The starting design was an antibody Fv that sat across the strands and adjoining loops of its target, a PqqD family protein from the Terrabacteria group. All structures and binding outcomes described here were predictions drawn from modeled interfaces, not measurements.

Target sequence: MKIKEGFLLRKMDGMGVVAPVGKASERFNGMATLNETGILLWETMQRETSRQGLIQALLAAYEVSEERAAQDVDAFLHKAREAGLVEE

Starting design: VH: EVQLVESGGGLVQPGGSLRLSCAASGFTLSSYAMSWVRQAPGKGPEWVANIYRNSSDKHYVDSVKGRFTISRDNAKNSLYLQMNSLRAEDTAVYYCARIDVAIFAFAYWGQGTLVTVSS VL: DIQMTQSPSSLSASVGDRVTVTCRASEFVYIFLNWYQQKPGKAPKVLIYAASSLQSGVPSRFSGSGSGTDFTLTISSLQPEDFATYYCQQGETDAFTFGQGTKLEIK

Predicted complex (target, then binder):
Amino acid sequence: MKIKEGFLLRKMDGMGVVAPVGKASERFNGMATLNETGILLWETMQRETSRQGLIQALLAAYEVSEERAAQDVDAFLHKAREAGLVEE
Amino acid sequence: EVQLVESGGGLVQPGGSLRLSCAASGFTLSSYAMSWVRQAPGKGPEWVANIYRNSSDKHYVDSVKGRFTISRDNAKNSLYLQMNSLRAEDTAVYYCARIDVAIFAFAYWGQGTLVTVSS
Amino acid sequence: DIQMTQSPSSLSASVGDRVTVTCRASEFVYIFLNWYQQKPGKAPKVLIYAASSLQSGVPSRFSGSGSGTDFTLTISSLQPEDFATYYCQQGETDAFTFGQGTKLEIK
Repeated sequence: MKIKEGFLLRKMDGMGVVAPVGKASERFNGMATLNETGILLWETMQRETSRQGLIQALLAAYEVSEERAAQDVDAFLHKAREAGLVEE
Repeated sequence: EVQLVESGGGLVQPGGSLRLSCAASGFTLSSYAMSWVRQAPGKGPEWVANIYRNSSDKHYVDSVKGRFTISRDNAKNSLYLQMNSLRAEDTAVYYCARIDVAIFAFAYWGQGTLVTVSS
Repeated sequence: DIQMTQSPSSLSASVGDRVTVTCRASEFVYIFLNWYQQKPGKAPKVLIYAASSLQSGVPSRFSGSGSGTDFTLTISSLQPEDFATYYCQQGETDAFTFGQGTKLEIK
């Protein structure tokens, strides 16, 4: 799974904003915000990856339990899928 | 109930110094990116400086680099602008502003303090 | 820095009119374009963010459109309280650049 093409991540002060560009702007209105964890997961999902790959990215970057990392990944994936941003 | 109140403006000669203050209430200043924005008479606003949540992360418009220093005192919930080597072109109303990083805009502004640099 | 050019510099209109104001960026700013309203003696207030999104509490007669370099603010039915100066501002870079303004006056 990966993020669909046509989105720009703009970062400022530890926050990310995702905006549609090009063809994606015909189907998506507005912008979405990402915290630091969301930025890492978004950047990891710019290439084909798995749920476990996302968990490992969080474990490599943060001092968290695998259980907590899995919860954060699942919450991120739920929101991204609900917004139609994920290419399975 | 977010409020920003600027003070410290006045008349100063070229080459002089002023320190502007901004008292914040209704929010914790250290939790937000903050800015100074100025507006010369009859002109649009001009961004001057940012200070991010990491207080060592500061940015300045080129025309003020080396002369102005943005800072904050989290204990006093206050933002500052130290202005040295003032020039006539620095004459403006100076606003304290809170940045909304989710939209890259100045979401809250004070009422401003006037700085006049004149011989 | 990205230059923001607004047109017209001023216009006169009557209550109930539909008005449009344009803003052009010297470089591509995607949708990171905001519109502000400023009344005499007051600080600017955000109306529109992300080119077309209405800020909370702003009347629905205000709308924005555009992407890339060309942007438009529209007021569909002008009200007495809308006479003000309007500014665009790009948010693509940390050096948030404003346009020179458009003054909207009552005819």

Heavy- and light-chain residues carry the prefixes H: and L:, and target residues carry none. Numbering is sequential along each chain.

Target Met12 lay among H:Tyr52, H:Ile99, H:Val101, H:Phe104 and L:Phe96. Next to it, Asp13 formed a salt bridge with H:Arg53, while Arg10 paired with L:Asp94 and hydrogen-bonded to the CDR-L3 backbone. CDR-L1 covered the nonpolar side chains of Leu8, Ala19, Val21 and Met31.

## Mutant 1: H:I103Y

H:Ile103, in CDR-H3, only grazed Met31. Its replacement by tyrosine, scored against the target, gave a large predicted loss in affinity. The mutant could not be placed reliably, so the cause was uncertain, though the larger ring may have lacked room. The starting design remained the parent.

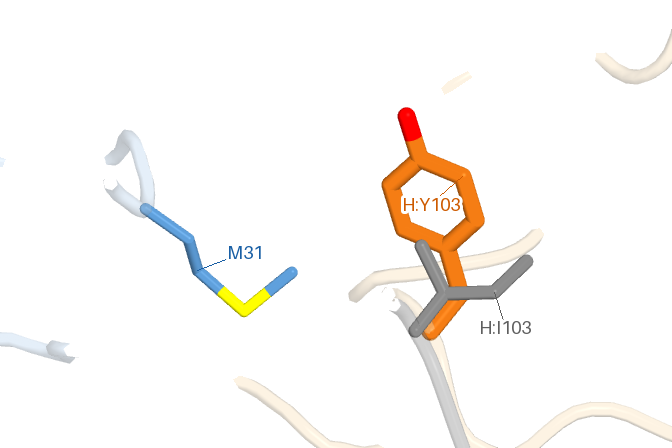
H:I103Y beside Met31, with the old side chain in gray, the new one in orange and the target residue in blue. Dashes in these pictures mark polar contacts in a single prediction; the text follows the consensus of the predictions, so the two can differ.

## Mutant 2: L:I31N and L:E92Y

L:Ile31 of CDR-L1 rested on Ala19 and Met31, and L:Glu92 of CDR-L3 hydrogen-bonded to Arg10 through its backbone. The mutant behaved in the model as a compromised binder and was dropped. No dependable pose emerged. Asparagine may have suited the nonpolar patch poorly, but the tyrosine could also have been responsible.

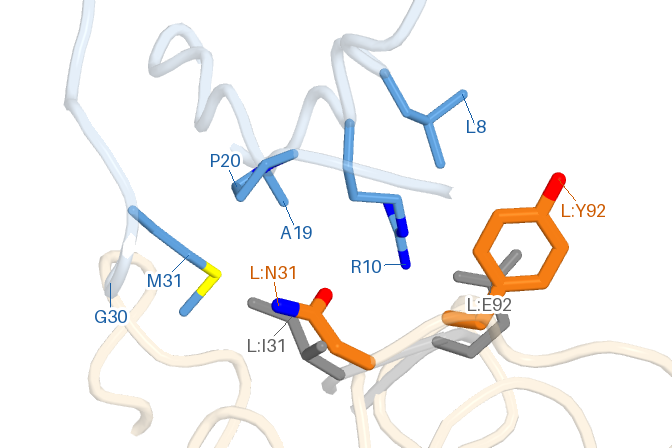
L:I31N and L:E92Y, with target residues including Arg10, Ala19 and Met31.

## Mutant 3: L:F32N and L:D94Y

The CDR-L1 ring of L:Phe32 touched Leu8, Arg10, Ala19 and Met31, while L:Asp94 of CDR-L3 supplied the countercharge to Arg10. Checked in silico, the pair looked like a severe downgrade and was discarded. Its binding geometry was unresolved. Giving up a broad nonpolar contact together with a salt bridge was a plausible cause.

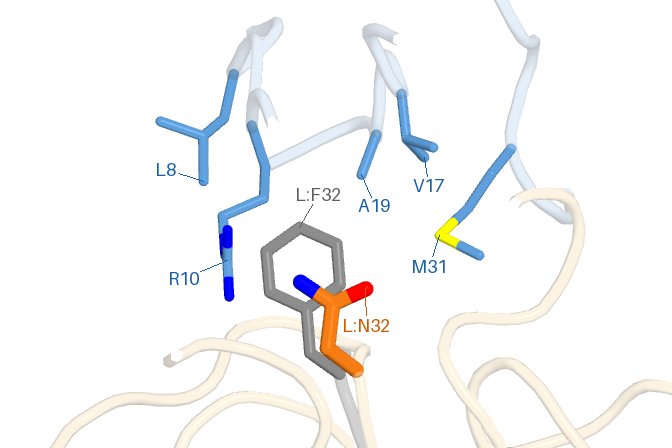
L:F32N laid onto the parent's pose, near Leu8, Arg10, Val17, Ala19 and Met31.

## Mutant 4: H:Y52H and L:F96V

H:Tyr52 of CDR-H2 lay against Met12 and Asp13, and L:Phe96 of CDR-L3 also met Met12. Scoring predicted a large loss in affinity, and the parent stood. No trustworthy complex was obtained. Shrinking both side chains may have left the methionine less well enclosed, although their effects could not be separated.

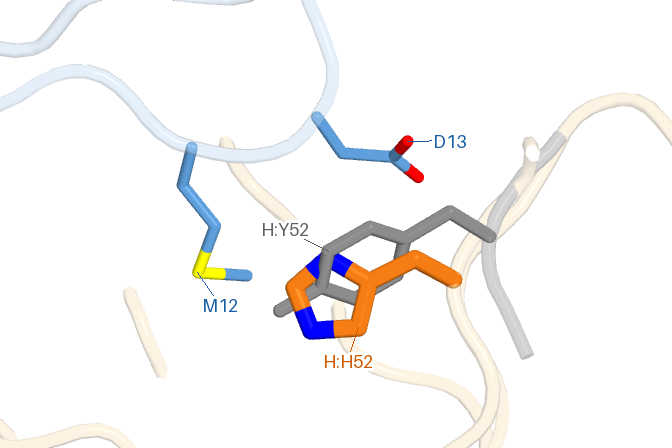
H:Y52H beside Met12 and Asp13.

## Mutant 5: L:E92L

Leucine replaced L:Glu92, which had engaged Arg10 through its main chain. The mutant behaved as an improved binder in the model and became the parent. The hydrogen bond survived, as a backbone interaction can when the side chain changes. Elsewhere, H:Ala33 came against Asp13 and L:Asp94 against Met12, suggesting that the benefit lay in a closer overall fit.

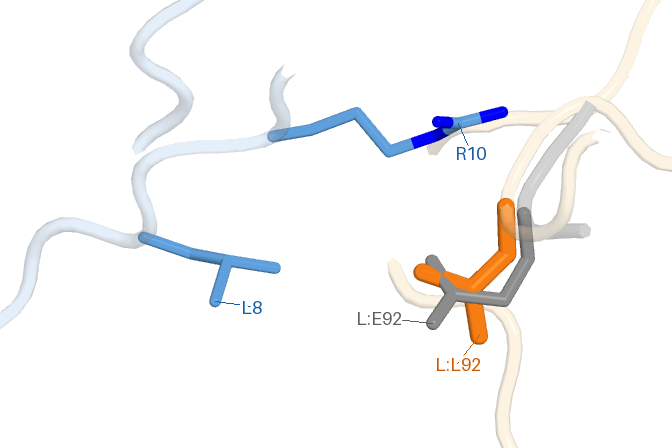
L:E92L beside Leu8 and Arg10.

## Mutant 6: H:F104L and L:F32I

Two aromatic residues became aliphatic. H:Phe104 of CDR-H3 had contacted Arg10, Met12 and Val17, and L:Phe32 had spanned Leu8, Arg10, Ala19 and Met31. In silico this looked like an upgrade, and both mutations were carried forward.

H:Leu104 kept the same partners, whereas L:Ile32 retained only Ala19. L:Ile31 shifted from Ala19 to Pro20 and Gly30, and L:Asp94 left Met12. The smaller side chains may have let the loops settle more comfortably, but the contacts alone did not explain the gain.

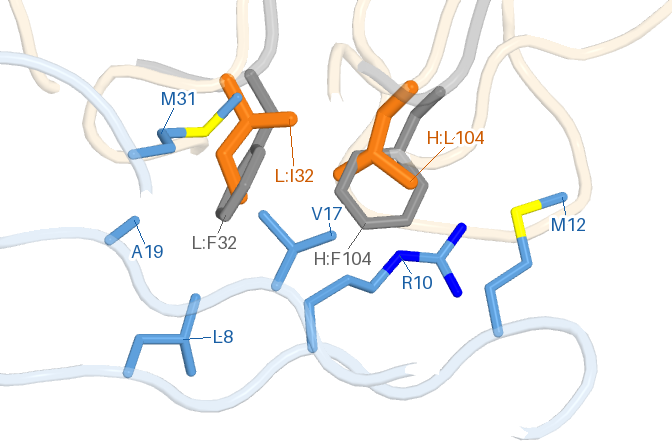
L:F32I and H:F104L among Leu8, Arg10, Met12, Val17, Ala19 and Met31.

## Mutant 7: H:Y32K and H:Y52G

H:Tyr32 of CDR-H1 merely brushed Asp13, whereas H:Tyr52 leaned on both Met12 and Asp13. Scored against the target, the mutant showed essentially no change in predicted affinity and was not adopted. H:Lys32 found no lasting partner, H:Gly52 scarcely reached Asp13, and H:Asp57 drew close to that like-charged residue. The ring at H:52 thus appeared dispensable, at least in this combination.

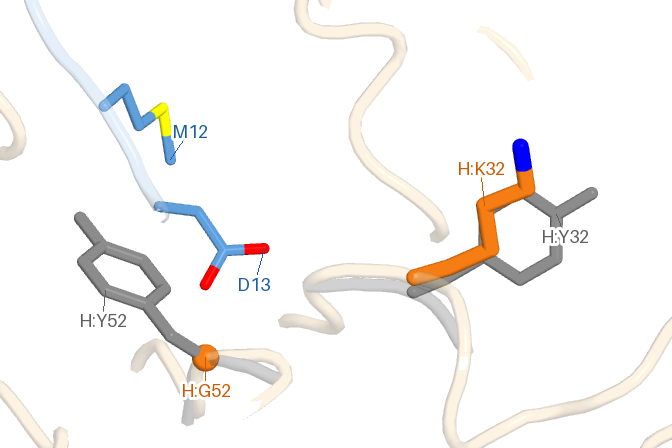
H:Y52G and H:Y32K with Met12 and Asp13.

## Mutant 8: H:R53M and H:V101I

H:Arg53 of CDR-H2 held Asp13 by a salt bridge and hydrogen bonds and also touched Met15. H:Val101 of CDR-H3 lay against Met12 and Met15. The modeled mutant behaved as a badly compromised binder and was rejected.

H:Met53 still touched Asp13 and bonded to it through its own backbone, but the salt bridge and the bond to the target's backbone were gone. H:Ile101 kept only Met12. Loss of the charge pair probably mattered, as may the loss of contact with Met15 at both positions.

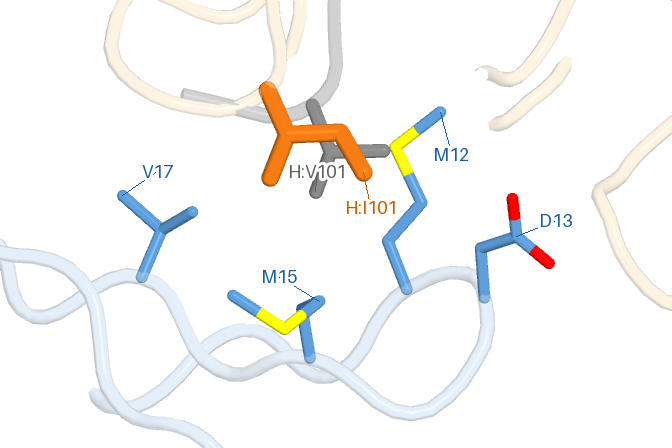
H:V101I among Met12, Asp13, Met15 and Val17.

## Mutant 9: L:D94T and L:F96Y

Both mutations fell in CDR-L3, where L:Asp94 paired with Arg10 and L:Phe96 adjoined Met12. The computational check indicated a steep downgrade, so the parent was retained. With no reliable pose, the reason was conjectural: threonine could not balance the arginine's charge, and the added hydroxyl may have been costly to bury near the methionine.

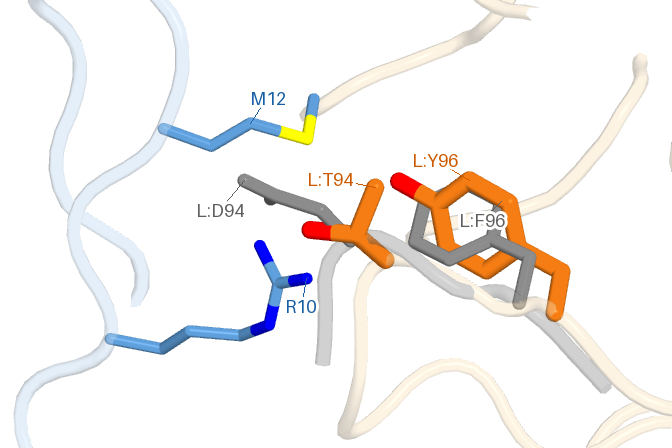
L:F96Y and L:D94T with Arg10 and Met12.

## Mutant 10: H:V101W

The compact H:Val101, in contact with Met12 and Met15, was changed to tryptophan. Scoring predicted a large loss in affinity, and valine stayed. The indole reached Met15, Gly16, Val17 and Thr33 but gave up Met12, while H:Ala33 parted from Asp13. Its wider reach apparently did not make up for a poorer fit around Met12 and Asp13.

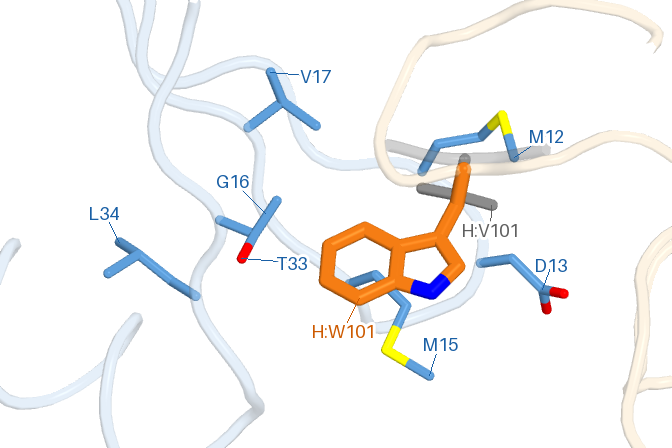
H:V101W with target residues including Met12, Met15, Gly16, Val17 and Thr33.

## Mutant 11: H:R53A and L:D94G

H:Arg53 and L:Asp94 were the charged partners of Asp13 and Arg10, respectively. With alanine and glycine in their places, the Fv behaved as a severely compromised binder in the model and was set aside. H:Ala53 kept only its backbone bond to Asp13, and L:Gly94 hardly met Arg10. H:Asn54 picked up contacts with Asp13, but these seemed a poor substitute for the salt bridges.

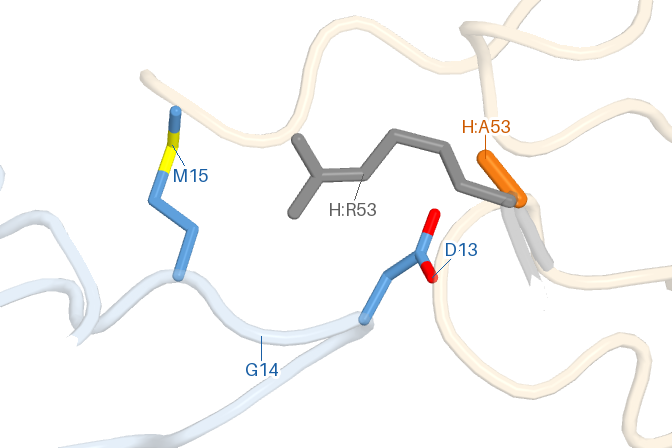
H:R53A beside Asp13, Gly14 and Met15.

## Mutant 12: H:N54Q

In the parent, H:Asn54 of CDR-H2 had no persistent contact with the target. Checked in silico, the change to glutamine looked like a wash and was not kept. The longer amide likewise found no partner, consistent with a conservative change outside the contact surface.

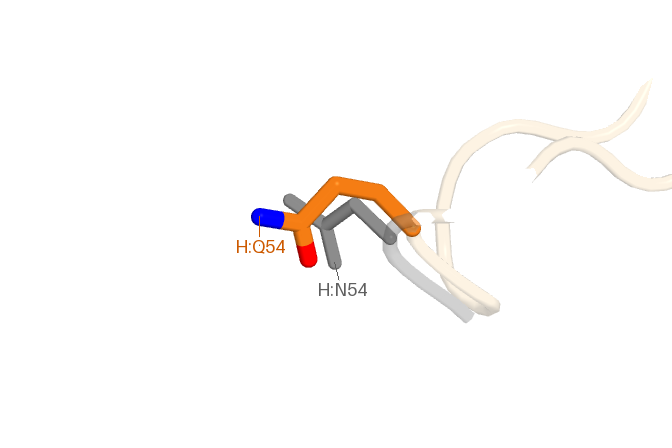
H:N54Q, with no target residue near enough to be drawn.

## Mutant 13: H:Y52K and H:L104E

Charged residues replaced H:Tyr52, next to Met12 and Asp13, and H:Leu104, next to Arg10, Met12 and Val17. The computed result was a large loss in affinity, leaving the parent in place. No convincing pose was found. Although each new charge complemented a nearby target residue, both positions also bordered Met12, where shedding water may have cost more than ion pairing could return.

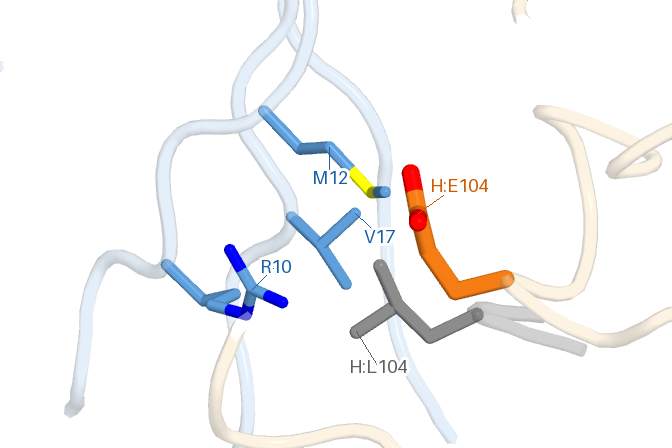
H:L104E laid onto the parent's pose, near Arg10, Met12 and Val17.

## Mutant 14: H:L104S and L:I32F

Serine replaced H:Leu104, which contacted Arg10, Met12 and Val17, while L:Ile32, on Ala19, reverted to phenylalanine. The mutant was predicted to behave much like the parent, which was kept.

H:Ser104 and the H:Val101 backbone hydrogen-bonded to Arg10, and L:Phe32 covered Arg10, Val17, Ala19 and Met31. However, H:Ile99 left Met12 and L:Leu92 lost its bond to Arg10. Gains and losses seemingly balanced, with the restored ring perhaps filling space that the leucine had vacated.

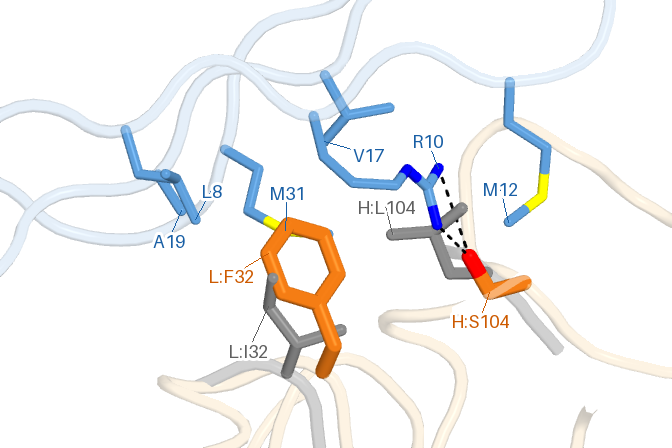
L:I32F and H:L104S among Leu8, Arg10, Met12, Val17, Ala19 and Met31.

## Mutant 15: L:F96N

L:Phe96, whose ring rested against Met12, was changed to asparagine. In silico it looked like a major downgrade and went no further. L:Asn96 made no stable target contact, H:Leu104 moved off Met12 and onto Met31, H:Ala33 left Asp13, and L:Thr93 lost a backbone bond to Arg10. This single mutation suggested that the ring both covered Met12 and supported the surrounding interface.

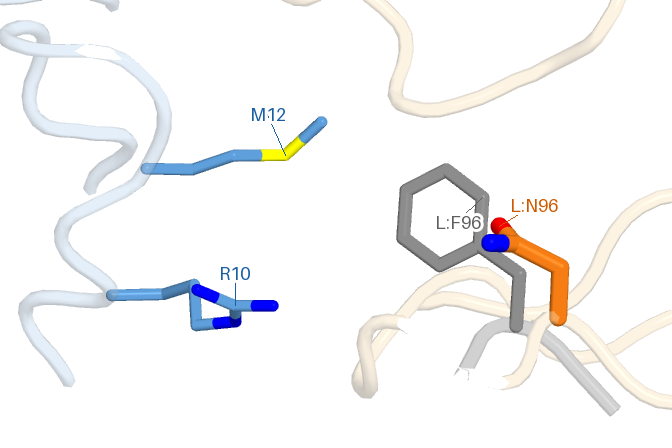
L:F96N beside Arg10 and Met12.

## Mutant 16: H:Y52F and L:S53N

H:Tyr52 lay against Met12 and Asp13, while L:Ser53 of CDR-L2 had no regular partner. Scored against the target, the mutant showed a predicted gain in affinity and became the parent. H:Phe52 preserved the ring contacts, L:Asn53 hydrogen-bonded to the backbone of Asn29, and L:Asp94 regained Met12. The new bond, the removal of the hydroxyl or both could have contributed.

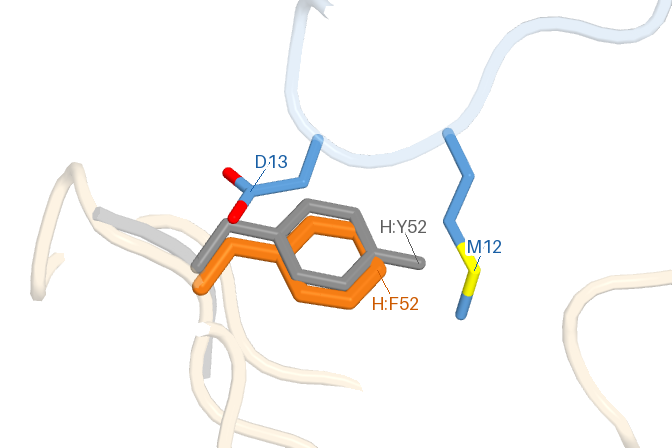
H:Y52F beside Met12 and Asp13.

## The resulting design

The best design combined H:Y52F, H:F104L, L:F32I, L:S53N and L:E92L. It was predicted to bind far better than the starting Fv, and its interface was modeled with confidence.

Final design: VH: EVQLVESGGGLVQPGGSLRLSCAASGFTLSSYAMSWVRQAPGKGPEWVANIFRNSSDKHYVDSVKGRFTISRDNAKNSLYLQMNSLRAEDTAVYYCARIDVAILAFAYWGQGTLVTVSS VL: DIQMTQSPSSLSASVGDRVTVTCRASEFVYIILNWYQQKPGKAPKVLIYAASNLQSGVPSRFSGSGSGTDFTLTISSLQPEDFATYYCQQGLTDAFTFGQGTKLEIK

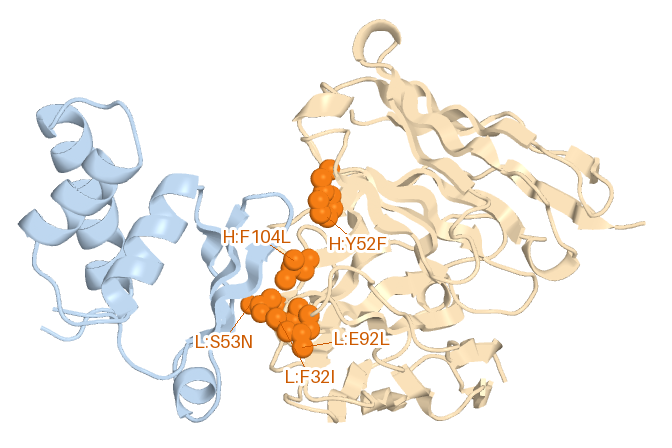
The whole final complex, with the target in pale blue, the binder in pale orange and the side chains that differ from the start as orange spheres.

## What the target wanted

The predictions favored a nonpolar enclosure for Met12, flanked by complementary charges. H:Arg53 served Asp13, while L:Asp94 and the backbone of L:Gly91, L:Leu92 and L:Thr93 served Arg10. Around Met12, the favored arrangement was phenylalanine at L:96, compact valine at H:101, isoleucine at H:99 and leucine at H:104, although serine was tolerated at H:104 alongside L:Phe32. Phenylalanine suited H:52, but a ring there did not appear essential.

Farther out, the models favored L:Tyr30 over Leu8 and Val21, nonpolar side chains at L:31 and L:32 over Pro20 and Ala19, and an amide at L:53 within reach of the Asn29 backbone. Of the adopted mutations, only leucine at L:92 had its benefit isolated.

The changes to avoid were large aromatics at H:101 or H:103 and a small polar residue at L:96, each sharply unfavorable in prediction on its own. Paired mutations also argued against removing either salt bridge or placing charges at both H:52 and H:104, beside Met12.